Nanobody mutations against a bacterial CdiA-CT RNase A domain

A glutamate on a helix, flanked by arginines and small nonpolar residues, marks this site on the CdiA-CT RNase A domain-containing protein of Candidatus Aeolococcus gillhamiae. All structures and binding effects here are computed rather than measured, and may be mistaken.

Target: MELDGGLRLRRPMAVEPLAVYERRGDGHTVSRHCGTTPQAEAQRLREHPWLPATGSFPDVATAQRCVETCVALNRAKVERWRRGGRPRLAIGVTMDEVIGNELRRDRWEVGRPPLPATSVRVVLKRHRGYRSGFAVLTAYPVNQNGRHPLSIHP

Starting nanobody: QVQLVESGGGSAQPGGSLRLSCAVSGSITSDSIVGWFRQAPGKQRELVARINNVDGSINYADSVKGRFTISRDNGWNTVYLQSNSLKPEDSAVYYCNVIRLNIRLGRAKSYWGQGTQVTVSS

The two are predicted to dock like this:
Amino acid sequence: MELDGGLRLRRPMAVEPLAVYERRGDGHTVSRHCGTTPQAEAQRLREHPWLPATGSFPDVATAQRCVETCVALNRAKVERWRRGGRPRLAIGVTMDEVIGNELRRDRWEVGRPPLPATSVRVVLKRHRGYRSGFAVLTAYPVNQNGRHPLSIHP
Amino acid sequence: QVQLVESGGGSAQPGGSLRLSCAVSGSITSDSIVGWFRQAPGKQRELVARINNVDGSINYADSVKGRFTISRDNGWNTVYLQSNSLKPEDSAVYYCNVIRLNIRLGRAKSYWGQGTQVTVSS
Repeated sequence: MELDGGLRLRRPMAVEPLAVYERRGDGHTVSRHCGTTPQAEAQRLREHPWLPATGSFPDVATAQRCVETCVALNRAKVERWRRGGRPRLAIGVTMDEVIGNELRRDRWEVGRPPLPATSVRVVLKRHRGYRSGFAVLTAYPVNQNGRHPLSIHP
Repeated sequence: QVQLVESGGGSAQPGGSLRLSCAVSGSITSDSIVGWFRQAPGKQRELVARINNVDGSINYADSVKGRFTISRDNGWNTVYLQSNSLKPEDSAVYYCNVIRLNIRLGRAKSYWGQGTQVTVSS
């Protein structure tokens, strides 16, 4: 057995099943971004006039895969962030397939449908209640650069 | 190219067991996330179990914790799902999923098998 003699054992980067964050009130990926209809996306834009876009994964399983992939690909950034003091981290990934859609306000205003999306934005927040030291606050598809820096989505 | 072939599905009685296998053409490496999803008729596909080979973490859906065990072989060619204490609500098509990561390029490729049916009598 290699002892932790000057090197710490890596804390897992585990992404819980997304519903766990929902049940504990620590995230809203499932309720806001999984399986929503274009009508529900439009309603979200109506209810939130400042919101420039909203996105939907087809199901929770797709969201789960995307979030796990995003965290794994951004491991070094997440590790650095966990050691710092910033309360939230935004990360992104581009998948090799369409994984959802995004309805942008400018398209909605002229009656155009959501665009297919291959990129995903994930927002992590510090949370000592999880073995990873973070919760997944939200995740959603984006039609743009999947590594786009995040504006925090409430 | 990666291809995945599931096997080990079939019929079971409540309380029974099945062992699902996913043969991977090519090797599964440490730059991967592997697991099992399932989909019952009229329902959304859901996570069952995942191994994140990047950090070694394992996750299970709450509905299967304590009953199902995911594993892989030392040769990195097969992913398993040992499914014990089966219930009628476990009936579904079970899909193997592998995500291969290119950490240097920041990209991922996702692969799915064709699925294997598990049917637990009511």

Both chains are numbered sequentially, without an antibody scheme. The glutamate is target E68, initially in a salt bridge with binder R50. The binder's CDR2 also reaches the target loop around M13, while CDR3 meets L73 and D96. Every mutation is in the binder, and each mutant is compared with the current lead, at first the starting nanobody.

Q: What does D55E+G106D do?

A: Predicted binding is essentially unchanged. In CDR2, E55 trades a hydrogen bond to the target's M13 backbone for packing on M13 and a salt bridge with R75. In CDR3, D106 rests on target L73 and bonds backbone to backbone with T94. The new contacts bring no net gain, and neither mutation is kept.

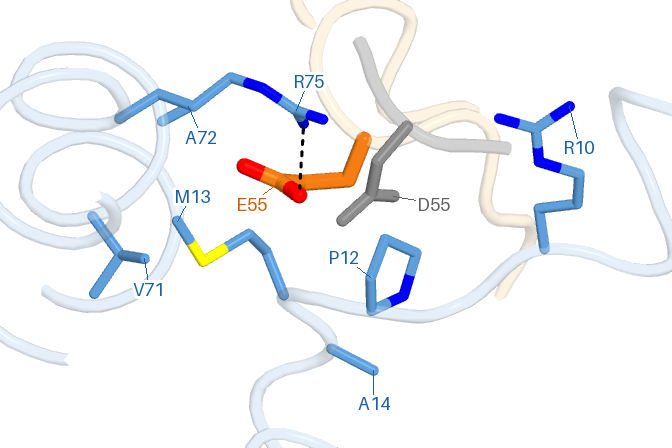
D55E near target M13 and R75, with the old side chain gray, the new one orange and target residues blue. The close-ups each come from a single predicted structure, whose polar contacts are dashed; the text follows the consensus of the predictions, so the two can differ.

Q: How does N97V+A108L fare?

A: Predicted affinity decreases sharply. Originally, binder N97 only grazes target R65, and A108 sits lightly against T69 and T94 through D96. The mutant has no reliable docked position. Leucine may be too large at 108, though N97V could also be responsible.

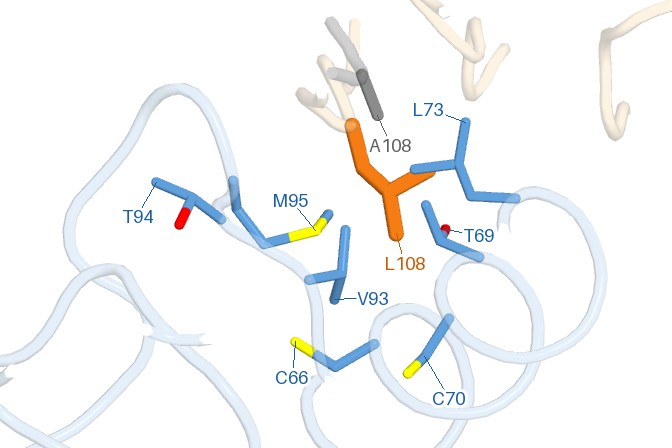
A108L overlaid on the earlier pose, near target T69, L73 and M95.

Q: What follows from L101N+S110T?

A: This is expected to be a much weaker binder. In CDR3, L101 covers target A72 and L73, whereas N101 keeps only L73. T110 adds a hydrogen bond to target D96, but framework F37 loses target R65. A polar amide plausibly suits the nonpolar helix patch poorly.

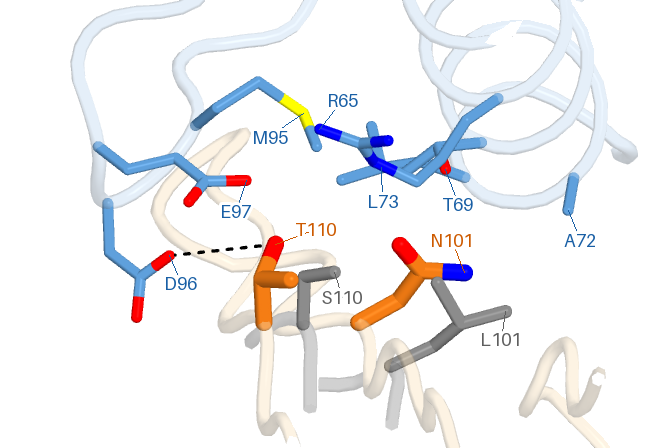
S110T and L101N beside target A72, L73 and D96.

Q: What about R107Q+A108Y?

A: The mutant is far less likely to bind, by the model. Both original CDR3 residues lightly touch target T94 and M95, and the mutant yields no trustworthy pose. Crowding at 108 is again a possible cause.

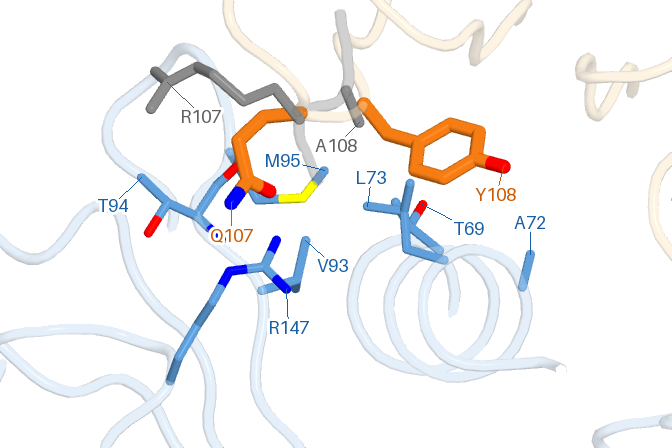
A108Y and R107Q overlaid on the earlier pose, near target L73, T94 and M95.

Q: How does D55T+A108F compare?

A: Predicted binding is greatly reduced. T55 stays bonded to the target's M13 backbone and packs against M13 and A72. F108 presses on target T69, L73, M95 and D96, while binder K109 loses D96. The extra contacts do not explain the drop, but every enlargement of A108 accompanies a large predicted loss, suggesting limited room.

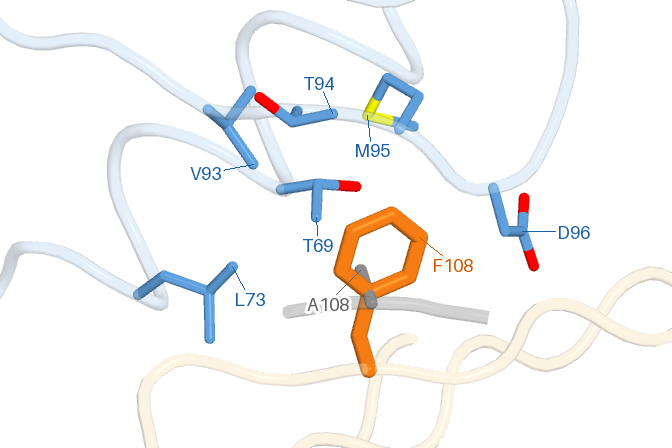
A108F among target T69, L73, M95 and D96.

Q: What happens with S57Y+N59Y?

A: Predicted affinity stays about level. In CDR2, Y57 lies against target P12 and A14, which serine only brushes. Y59 rests on target P17 but gives up asparagine's hydrogen bonds to the V15 backbone and R131. Added packing may offset lost polar contacts. The current lead stays.

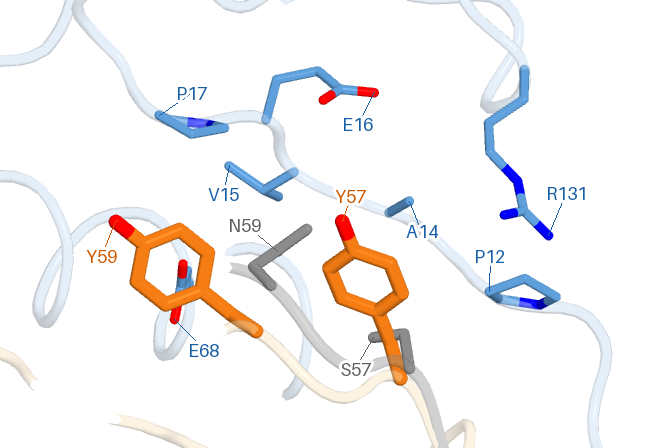
S57Y and N59Y beside target P12, A14, P17 and R131.

Q: What is the effect of D55G+G106K?

A: The pair is predicted to weaken binding. G55 bonds to target M13 through its backbone, and K106 contacts target L73 and T94 much as D106 does. The contacts offer no clear cause. Glycine may loosen CDR2, or lysine may sit poorly near the target's positive K77 and R147.

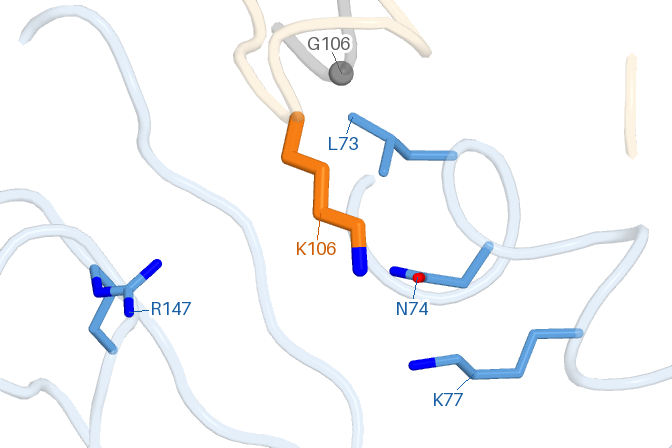
G106K near target L73, K77 and R147.

Q: How does I28L+S110V perform?

A: Predicted affinity increases. Position 28, in CDR1, has no lasting target contact with either side chain. V110 preserves serine's backbone hydrogen bond to target D96 and adds packing on M95 and E97. That nonpolar contact is the likelier explanation, although valine is not tested alone. Both mutations enter the current lead.

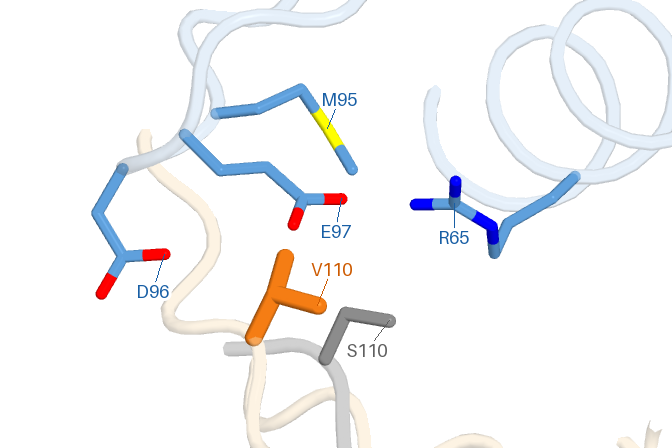
S110V beside target M95, D96 and E97.

Q: What does D55E+I103L change?

A: Predicted binding holds roughly steady. In the current lead, D55 only skims the target loop, whereas E55 packs on M13 and bonds to its backbone. In CDR3, L103 sits closer against target L73 than isoleucine does. Neither is kept, and glutamate at 55 again shows no evident advantage.

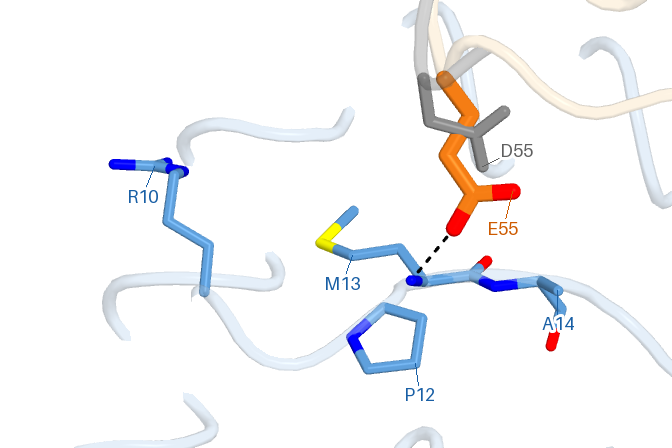
D55E near target R10, M13 and A14.

Q: Where does N97Q+K109Q lead?

A: Predicted affinity is about the same. Q97, like N97, hardly reaches target R65. Q109 loosens lysine's contact with target D96, binder F37 and W112 lose R65, and V110 loses M95. The lysine's charge seems dispensable in this pairing, but the current lead stays.

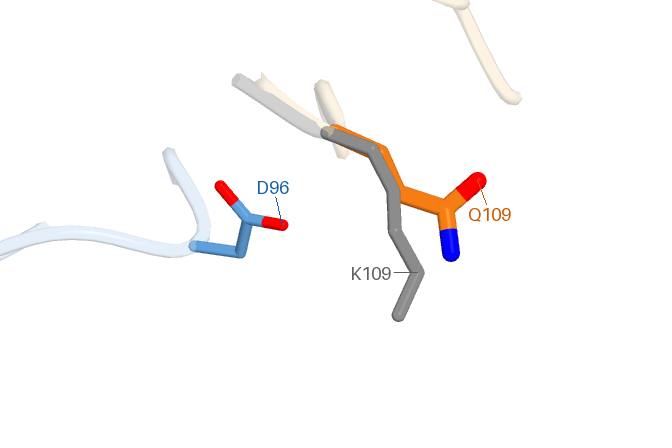
K109Q beside target D96.

Q: What comes of N102S+I103L?

A: Predicted binding is effectively unchanged. Both CDR3 positions only brush target L73 before and after, which may explain their tolerance of conservative swaps. Neither mutation is carried forward.

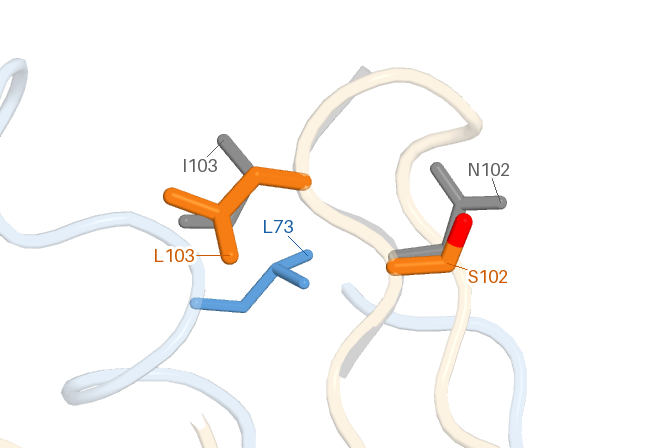
I103L and N102S near target L73.

Q: What is the result of D55L+G106N?

A: The pair is predicted to strengthen binding. Where D55 makes only glancing contact, L55 bonds to the target's M13 backbone and nestles against M13, E68, V71 and A72. N106 retains the backbone bond to target T94 that G106 makes in the current lead. The pose shifts, and binder R50 stops packing on E68. Leucine plausibly suits this largely nonpolar niche, though N106 may contribute. This mutant becomes the current lead.

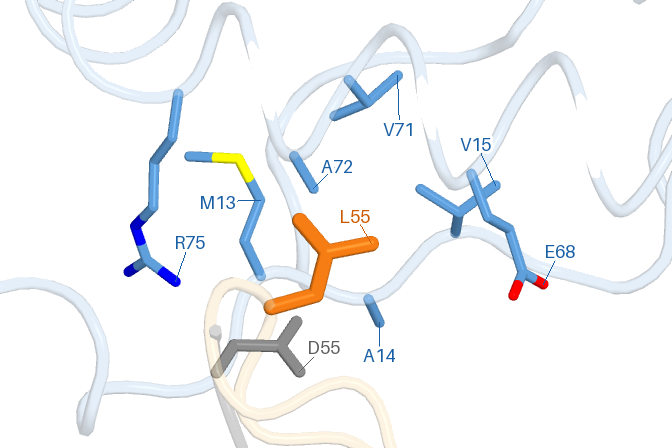
D55L among target M13, E68, V71 and A72.

Q: How does R50L+G56N turn out?

A: Predicted binding is improved. In CDR2, L50 replaces the salt bridge to target E68 with packing on R65 and E68. N56 has no stable contact, where glycine grazes the target. Framework F37 and L47 gain target A61, and Q44 gains D59, while binder V54 and L55 lose backbone bonds. Leucine may seat the framework better and remove repulsion from target R65, but the mutations are not tested separately. Both join the current lead.

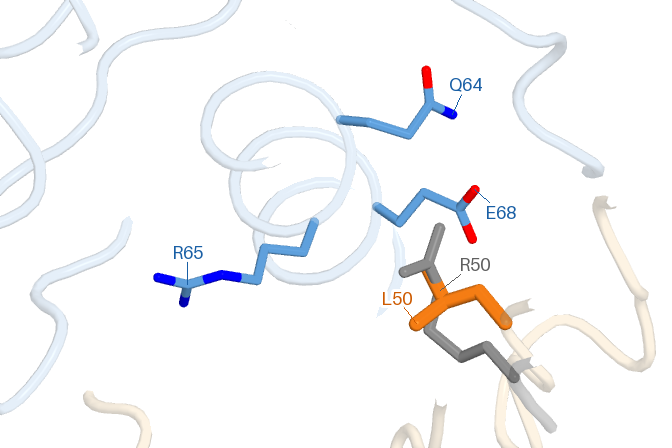
R50L beside target Q64, R65 and E68.

Q: What does L55F+L101Y bring?

A: This is expected to be a weaker binder. F55 touches the same target residues as leucine (M13, V71, A72 and R75), and Y101 still covers A72 and L73. Binder D31 gains a salt bridge with R75, but Q44, L47 and L50 lose target D59, Q64 and R65, respectively. The bulkier rings may tilt the nanobody away from those residues.

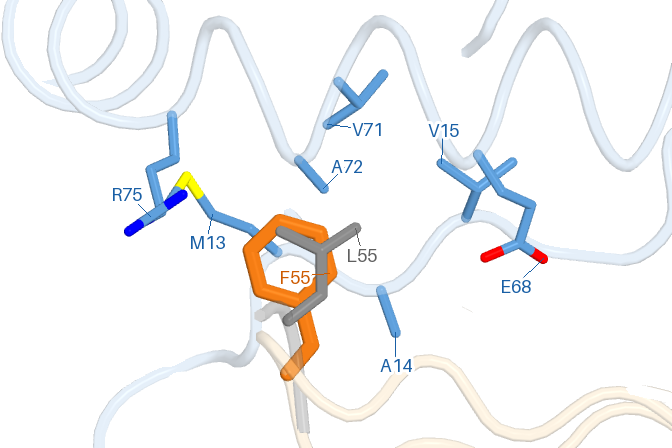
L55F among target M13, V71, A72 and R75.

Q: How does N59I+R107K do?

A: Predicted affinity barely moves. I59 keeps target P17 and adds Q64, but cannot make asparagine's hydrogen bonds to the V15 backbone and E68. K107 touches target T94 more lightly than arginine does. As with Y59, packing may compensate for lost hydrogen bonds. The current lead stays.

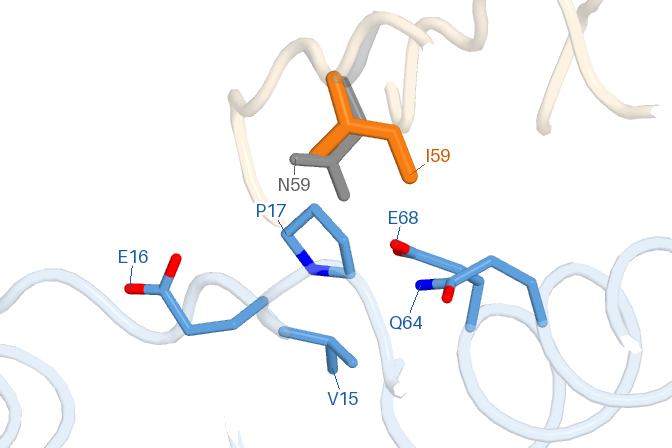
N59I near target V15, P17, Q64 and E68.

The best design overall carries I28L+R50L+D55L+G56N+G106N+S110V. It is expected to be a much stronger binder than the start, and its interface is modelled with confidence.

Final nanobody: QVQLVESGGGSAQPGGSLRLSCAVSGSLTSDSIVGWFRQAPGKQRELVALINNVLNSINYADSVKGRFTISRDNGWNTVYLQSNSLKPEDSAVYYCNVIRLNIRLNRAKVYWGQGTQVTVSS

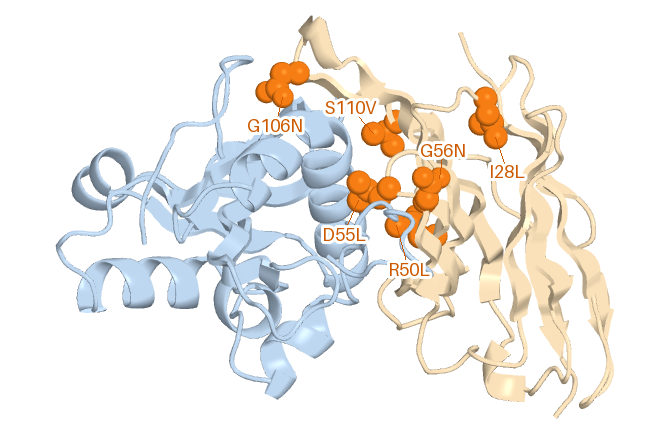
The final complex, with the target pale blue, the binder pale orange and side chains that differ from the start as orange spheres.

For this target, the predictions favor medium-sized nonpolar side chains along the helix: binder L50 against R65 and E68, L55 between M13, V71, A72 and R75, and L101 over A72 and L73. Framework F37, L47 and W112 support these at A61, Q64 and R65. Target E68 needs no salt bridge, and takes hydrogen bonds from binder N52 and N59, although 59 also tolerates nonpolar replacements.

In CDR3, the predictions favor backbone hydrogen bonds from positions 106, 108 and 110 to target T94 and D96, with a small alanine at 108 and valine at 110. They argue against bulk at 108, asparagine at 101, aromatic rings at 55 and 101 together, and G55 combined with K106. Because all mutations come in pairs, each single-position preference remains an inference.